# Shaping a nanobody to an aromatic site on GTP cyclohydrolase

A tryptophan in a loop, with further aromatic residues on the neighbouring helices, marks the site considered here on a GTP cyclohydrolase from Bacteroidota. The binder is a nanobody of 126 residues, numbered sequentially rather than by an antibody scheme.

Target sequence: MAFIFPKTLEECFKQIDGFWHDSIKVKVKQWTEDEFSGKAHHGFGMWLRNNWQLWGGSRLSKYFNNLGIFHPDDMSGIILDSYHRYLTGKEIKLEEQINFYQEYWRNANEQNKKK

Starting nanobody: QVQLVESGGGLVQAGGSLRLSCAVSGRTISTLNMGWFRQAPGKEREFVAGILQPINYDYVADSAKGRFTISRDNAKNSVYLQMDSLKPEDTALYYCAARGESPLVDPDDPDDMDYWGQGTQVTVSS

Predicted starting complex, target first:
């Protein structure tokens, strides 16, 4: 049995486009990006993390590692937000997304070490 | 083995209400995309309402909008279809259906559903 995992963000979009019916895409486009990612995090986001092996060992997890993203929740968050931008014709701004998560973890680590 | 059992159908006057239940065994409904379908004599099975669990979203078909509401009770492992303002054209055999493990296909295509109940008859008289 051959498994084909996406290797890049663009391949993620192609696979998600193939998964969802157009009627669902129309509904999702009506939501804000935050509404979509919040609604999808535990369900579809979990499916992505598990089925695309974002916990490690996949070419997709390595793609994100090379961009400086190491937590599977952040990887699925980038995929979800980026897909919504793709659906709604907005700029992906991947570097901005990467910087956001890197700053988040930098600040969290500094707070944990203040004790 | 996943099993779905519908109940709550019956005969009702136009303008009346019914509440259909779908009890699920063999699997937790939180892992399933679920839908209600109906089939009138001589017609194809059509989508009525659905819950798309992977994106935490529920909706009804245009023909049922404003009259029917889908809901769930995870503790009872059940899905419900509240039908208000019933019309004679709502007369049909109503089916509960589910699709597991694919968070990616909405519940509005009967050919994509993995599990089906036996159906419960709803008859709306004028």
């Amino acid at each position: 049995m051959a498994f084909i995992f996406p290797k890049t963000l663009e391949e993620c979009f192609k696979q998600i486009d193939g998964f969802w019916h157009d009627s669902i895409k129309v509904k999702v486009k009506q939501w804000t990006e935050d509404e979509f990612s919040g609604k999808a995090h535990h369900g579809f986001g979990m499916w992505l993390r598990n089925n695309w092996q974002l916990w490690g060992g996949s070419r997709l997890s390595k793609y994100f590692n090379n961009l400086g993203i190491f937590h599977p929740d952040d990887m699925s968050g980038i995929i979800l937000d980026s897909y919504h931008r793709y659906l709604t014709g907005k700029e992906i701004k991947l570097e901005e997304q990467i910087n956001f998560y890197q700053e988040y973890w930098r600040n969290a680590n500094e707070q944990n070490k203040k004790k | 083995q996943v099993q779905l059992v519908e109940s709550g159908g019956g005969l009702v006057q136009a303008g009346g209400s019914l509440r259909l239940s779908c009890a699920v065994s063999g699997r937790t409904i939180s892992t399933l995309n679920m839908g209600w379908f109906r089939q009138a004599p001589g017609k194809e099975r059509e989508f009525v309402a659905g819950i798309l669990q992977p994106i935490n979203y529920d909706y009804v078909a245009d023909s049922a909008k404003g009259r029917f509401t889908i809901s769930r009770d995870n503790a009872k492992n059940s899905v419900y279809l509240q039908m208000d303002s019933l019309k004679p054209e709502d007369t049909a055999l109503y089916y509960c259906a589910a699709r597991g493990e694919s968070p990616l296909v909405d519940p509005d295509d009967p050919d994509d559903m993995d599990y089906w109940g036996q159906g419960t008859q709803v008859t709306v008289s004028s």

All structures and outcomes here are computed from models of the interface, and none is measured. Each candidate alters the current lead, the best design so far, and is compared with it. The first lead is the starting nanobody, which the model cannot place reliably on the target.

## 1. P103F

The binder's P103 lies in CDR3 and has no dependable contacts, since the pose is unsettled. P103F makes predicted binding weaker. The candidate is no easier to place, so contacts cannot explain the difference, and the starting nanobody remains the lead.

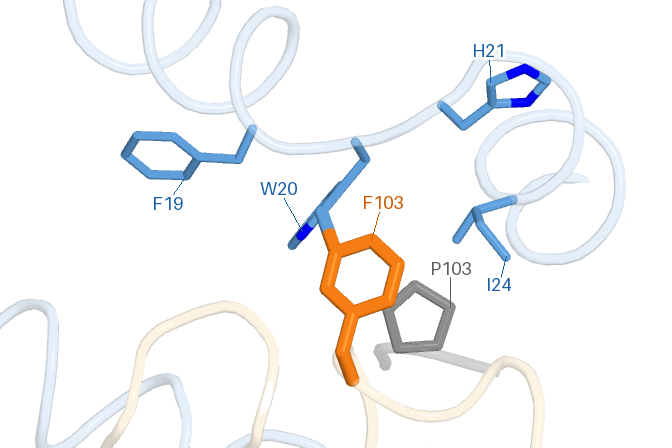
P103F near target F19, W20, H21 and I24, with the old binder laid onto the new pose, the old side chain gray, the new one orange and target residues blue. Each close-up shows one of several predicted models, with close polar atoms joined by dashes; the discussion ignores those that don't recur across predictions.

## 2. L104Y

The neighbouring L104 likewise has no established partner on the target. L104Y is classed as affinity-enhancing in the prediction and becomes the current lead.

A defined pose appears, with Y104 against the target's F19. Aromatic packing plausibly helps to seat CDR3, although the ring need not be the whole explanation.

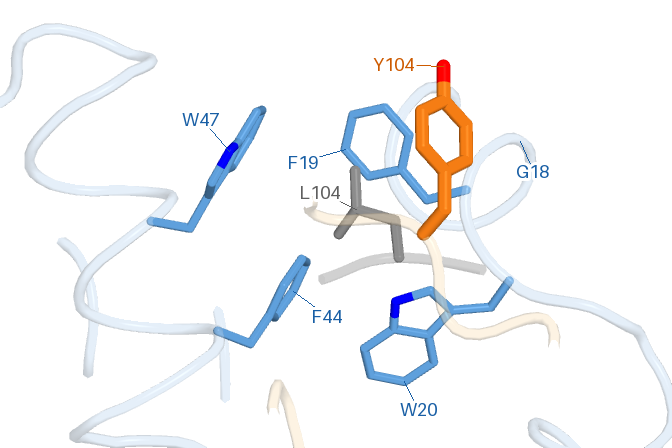
L104Y with target G18, F19, W20, F44 and W47.

## 3. Y57F + P103I + Y104L + V105K

In CDR2, Y57 rests on the target's K27 and W31. In CDR3, P103 lies against target F19, F44 and W47 and makes a backbone hydrogen bond to W20, while Y104 touches F19. V105 pairs its backbone with those of target F19 and H21 and packs against W20 and I24.

The predicted outcome of Y57F + P103I + Y104L + V105K for target engagement is a large loss, and the set is discarded. The pose becomes uncertain. Undoing the tyrosine at 104 may contribute, but no single substitution can be blamed.

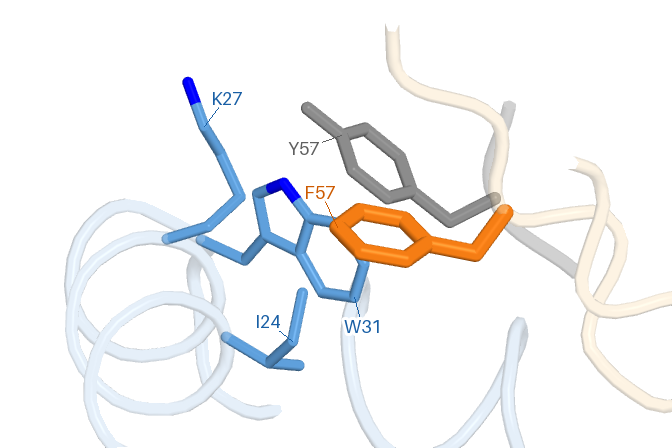
Y57F near target I24, K27 and W31, with the variant laid onto the earlier design's pose.

## 4. N56K

N56, in CDR2, only grazes the target's K39. On evaluation, N56K is predicted to bind far more weakly than the current lead and is dropped.

No reliable pose remains. Repulsion between the lysines is possible, but so is the loss of something asparagine provides, such as support for the loop's shape.

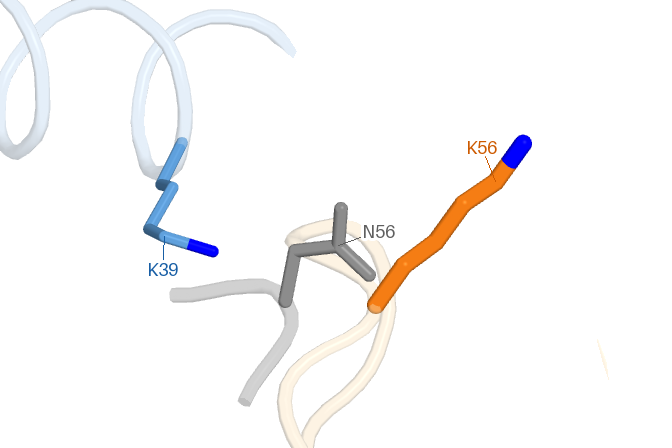
N56K near target K39, with the variant laid onto the earlier design's pose.

## 5. Y104F

Y104 packs against the target's F19, and phenylalanine is the same side chain without the hydroxyl. What Y104F does is reduce predicted binding, so tyrosine stays.

The model no longer settles on a pose. An aromatic ring alone seems insufficient here, though the lead shows no hydrogen bond from that hydroxyl to the target to explain why.

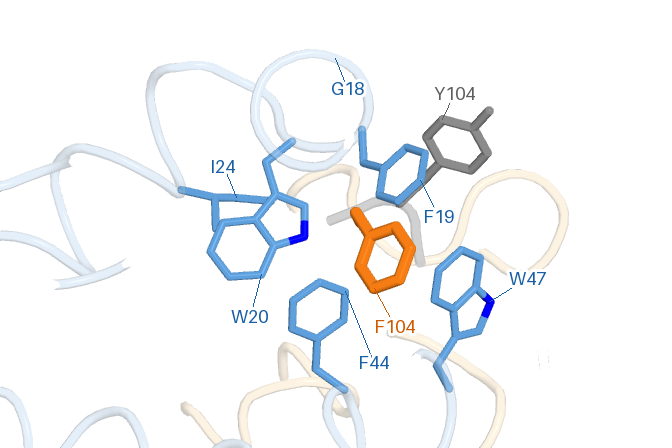
Y104F with target G18, F19, W20, I24, F44 and W47.

## 6. P54L

P54, in CDR2, touches the target's F44 and shares a backbone hydrogen bond with it. Swapped into the current lead, P54L leaves predicted binding about the same and is not adopted.

L54 keeps the hydrogen bond and extends its packing to target G43 and W47. The binder's I55 gains F44 and Y57 gains I24, while V105 loses I24. These shifts may roughly cancel.

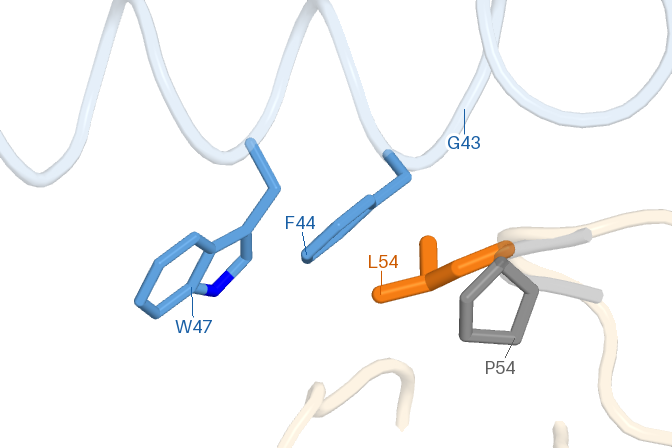
P54L with target G43, F44 and W47.

## 7. V105Y

V105 lies against the target's W20 and I24, its backbone bonded to those of F19 and H21. V105Y makes computed binding weaker, and valine is retained.

The candidate has no trustworthy pose. A broad, rigid ring may be hard to accommodate where the backbones approach so closely.

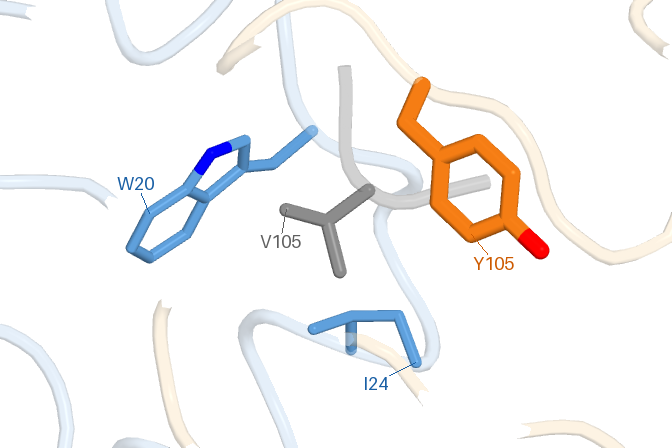
V105Y near target W20 and I24, with the variant laid onto the earlier design's pose.

## 8. Y104P

The target partner of Y104 is still F19. Y104P is predicted to be affinity-enhancing and becomes the current lead.

P104 packs against target F19, F44 and W47 and makes a backbone hydrogen bond to W20, largely taking over from P103. In CDR2, L52 gains target W20, and I55 gains A40 and F44. Proline restricts the backbone and presents a compact nonpolar ring, so it probably reseats the loop among the aromatics. Loop geometry may matter more at 104 than aromatic character.

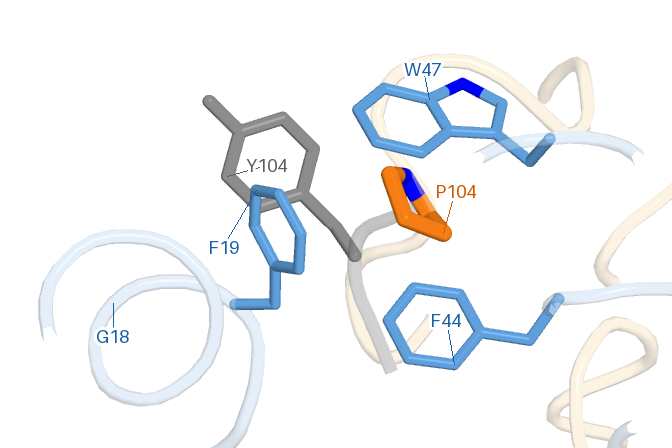
Y104P with target G18, F19, F44 and W47.

## 9. N56G

N56 still makes only marginal contact with the target's K39. The modelled outcome of N56G for engagement is a large loss, and the lead is unchanged.

Again the pose is unresolved. Glycine brings neither charge nor bulk, so repulsion cannot explain both failures at 56. Asparagine more likely helps to organise CDR2, a role its slight contact would not reveal.

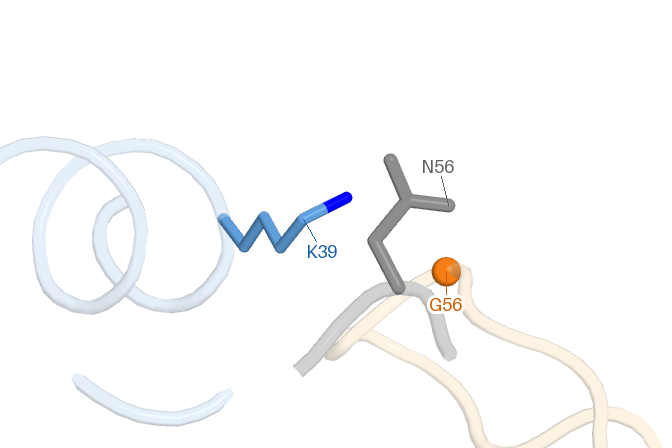
N56G near target K39, with the variant laid onto the earlier design's pose.

## 10. Q53W + P54L + S102D + V105K

In CDR2, Q53 has no persistent partner, and P54 keeps its packing and backbone bond with the target's F44. In CDR3, S102 hydrogen-bonds to target W47, and V105 now rests on F19. Evaluated together, Q53W + P54L + S102D + V105K give stronger predicted binding than the current lead, and all are carried forward.

W53 and L54 cover target G43, whose lack of a side chain leaves room for large neighbours, and L54 preserves the interactions with F44. D102 only brushes target W47 and N51, but the binder's E101 now packs against W47 and makes a backbone hydrogen bond to it. K105 stays on F19, and P103 regains it. This comparison cannot apportion the credit, and P54L alone was neutral in an earlier lead.

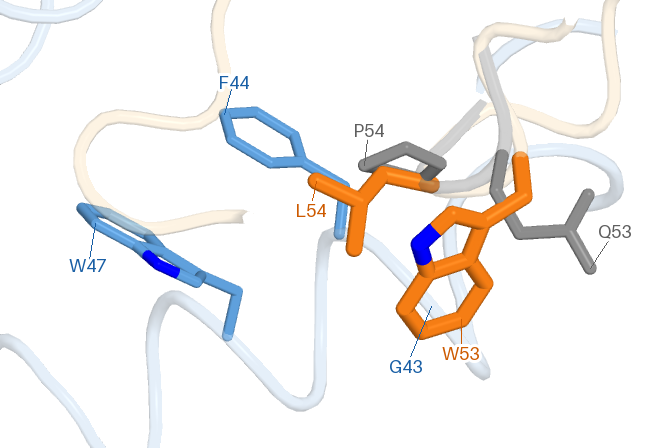
P54L and Q53W with target G43, F44 and W47.

## 11. P103F

In this lead, P103 touches only the target's F19. What P103F does here is boost predicted binding, making this candidate the current lead.

F103 sits among target F19, W20, F44 and W47. The binder's L52 moves from W20 to I24, L54 gains W20 and P107 gains H21, while I55 gives up A40 and F44. The phenyl ring probably fills the aromatic cluster better than proline can. The same substitution lost ground in candidate 1, which suggests that it pays only once the surrounding loops position it.

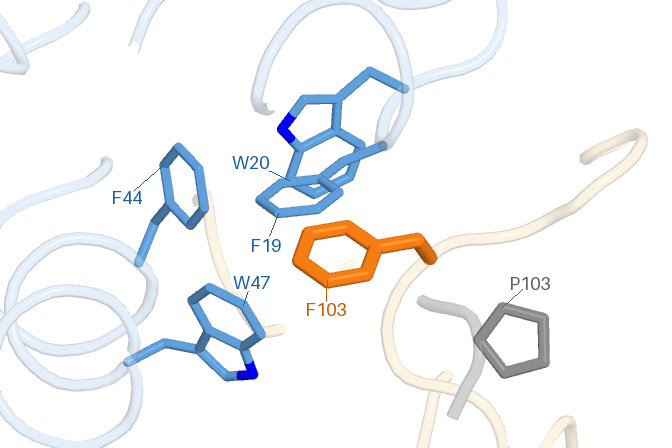
P103F with target F19, W20, F44 and W47, the old binder laid onto the new pose.

## 12. Y57V

Y57 lies against the target's K27 and W31. Introduced into the current lead, Y57V sharply impairs predicted binding and is rejected.

V57 keeps those partners and adds I24, but the binder's I55 loses target W31, L54 loses W20 and F103 loses F19. Valine probably cannot match the flat surface that tyrosine offers to a tryptophan ring and the stem of a lysine. A longer list of neighbours need not mean a better fit.

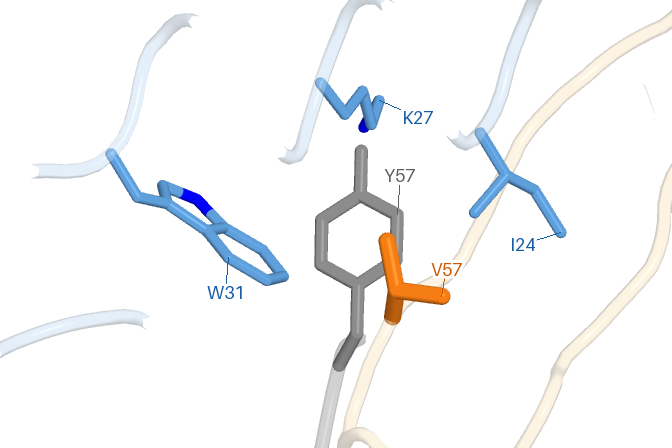
Y57V with target I24, K27 and W31.

## 13. D106H

D106, in CDR3, is only just in contact with the target's H21. D106H makes predicted binding much weaker, so aspartate stays.

H106 packs against target I24, while in CDR2, L54 loses W20 and W47 and N56 loses its packing on K39. Such distant effects suggest that replacing the aspartate shifts how the whole binder sits.

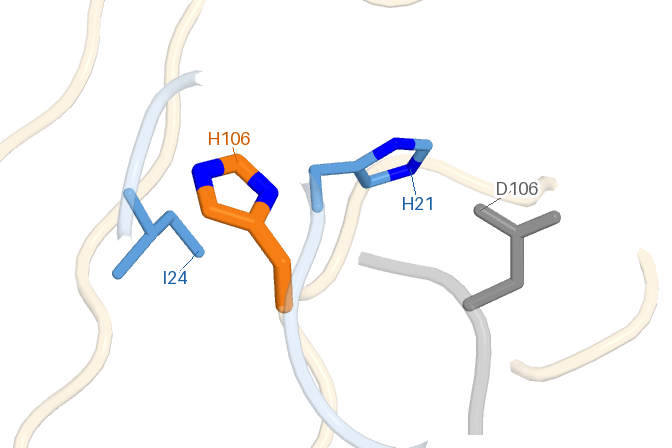
D106H with target H21 and I24, the old binder laid onto the new pose.

## 14. P107L

P107, in CDR3, rests on the target's H21 and I24. P107L is classed as strongly affinity-reducing in the prediction and is set aside.

L107 finds no stable partner, and the binder's L54 loses target W20 and W47 while I55 loses W31. Proline probably supplies both a snug surface and a fixed bend that the more flexible leucine cannot reproduce.

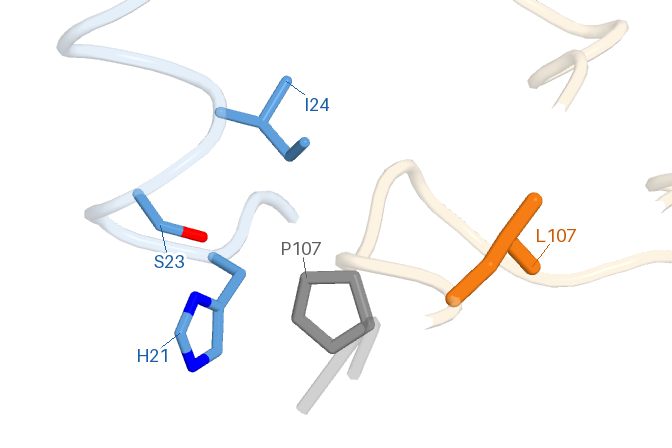
P107L with target H21, S23 and I24.

## 15. D106S

Serine offers a small, uncharged alternative to D106, which skims the target's H21. The computed outcome of D106S for engagement is a large loss, and the lead stands.

S106 packs against target W20 and hydrogen-bonds to the backbones of F19 and H21. However, the binder's F103 loses F19 and W20, and L54 loses W20. The new bonds appear to come at the expense of more valuable aromatic packing.

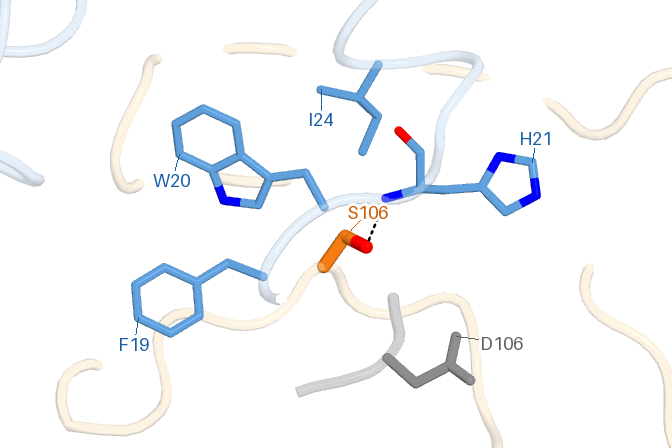
D106S with target F19, W20, H21 and I24, the old binder laid onto the new pose.

## 16. W53Q

W53 covers the target's G43, and glutamine is the starting residue at this position. On evaluation, W53Q is expected to bind far more weakly than the current lead, so tryptophan is kept.

Q53 makes no lasting contact. The binder's L54 also loses target W20, F103 loses F19, and N56 loses its packing on K39. This reversal isolates one substitution from candidate 10 and shows that W53 matters in the present lead, probably by laying its flat ring on the helix surface left open by glycine.

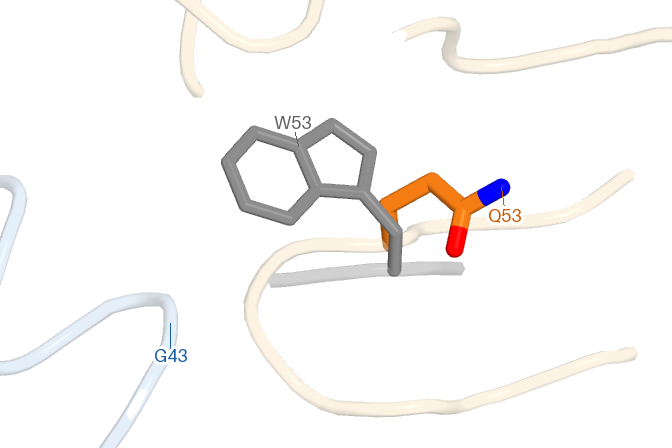
W53Q with target G43.

## 17. D106M

Methionine would put a flexible, nonpolar chain in place of D106, at the edge of the target's H21. What D106M does is greatly reduce predicted binding, and it is not adopted.

M106 reaches target I24, but the binder's F103 loses W20 and F44, and L54 loses W20. Histidine, serine and methionine all fare badly here, and all cost L54 its contact with W20. Aspartate's charge or its influence on loop shape may be responsible, though its own faint contact does not settle the question.

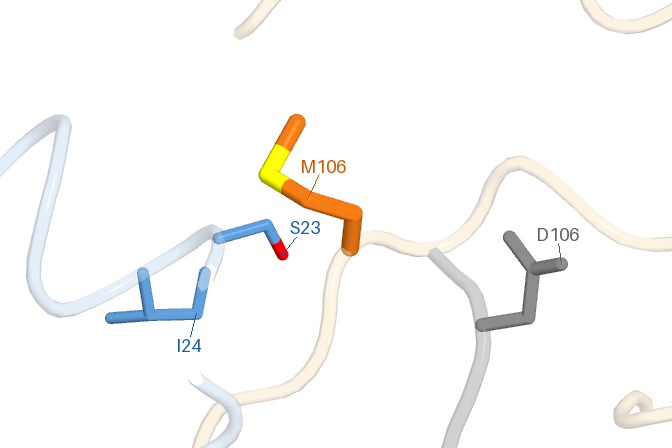
D106M with target S23 and I24, the old binder laid onto the new pose.

## What the target asks of a binder

The best design is candidate 11, which differs from the start by Q53W + P54L + S102D + P103F + L104P + V105K. Its interface is modelled with confidence, and its predicted binding is far better than that of the starting nanobody.

Final nanobody: QVQLVESGGGLVQAGGSLRLSCAVSGRTISTLNMGWFRQAPGKEREFVAGILWLINYDYVADSAKGRFTISRDNAKNSVYLQMDSLKPEDTALYYCAARGEDFPKDPDDPDDMDYWGQGTQVTVSS

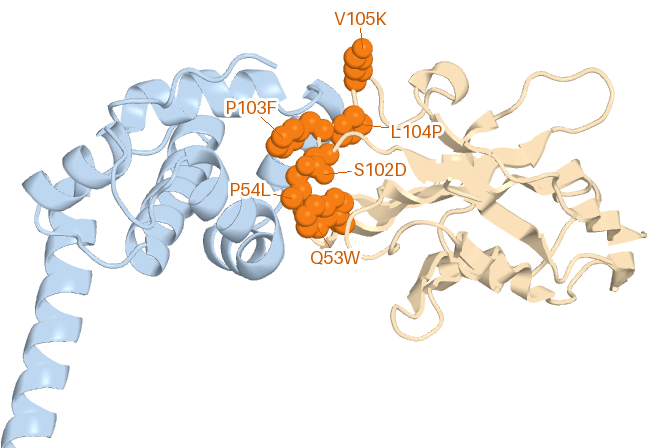
The whole final complex, with the target pale blue, the binder pale orange and side chains that differ from the start as orange spheres.

The predictions favor nonpolar packing on the target's F19, W20, F44 and W47. In CDR3, that means phenylalanine at 103 once the loop is seated, proline at 104 against W20, and proline at 107 against H21 and I24. Aspartate is preferred at 106 despite its slight contact.

In CDR2, they favor tryptophan at 53 over the target's G43, tyrosine at 57 against K27 and W31, and asparagine at 56, which in the final model packs on K39 and makes a backbone hydrogen bond to it. L54 joins the aromatic cluster and bonds to the backbone of F44, although its advantage over proline is unproven. L52 on target I24 and I55 on W20 and W31 complete the nonpolar surface. The binder's framework K65 lies near the like-charged target K27, a possible liability that no candidate tests.

The predictions disfavor smaller replacements for the binder's rings at 53 and 57, and substitutions at the apparently loop-shaping positions 56, 106 and 107. Above all, they warn against gaining a local contact at the cost of the packing around the target's W20 and its aromatic neighbours.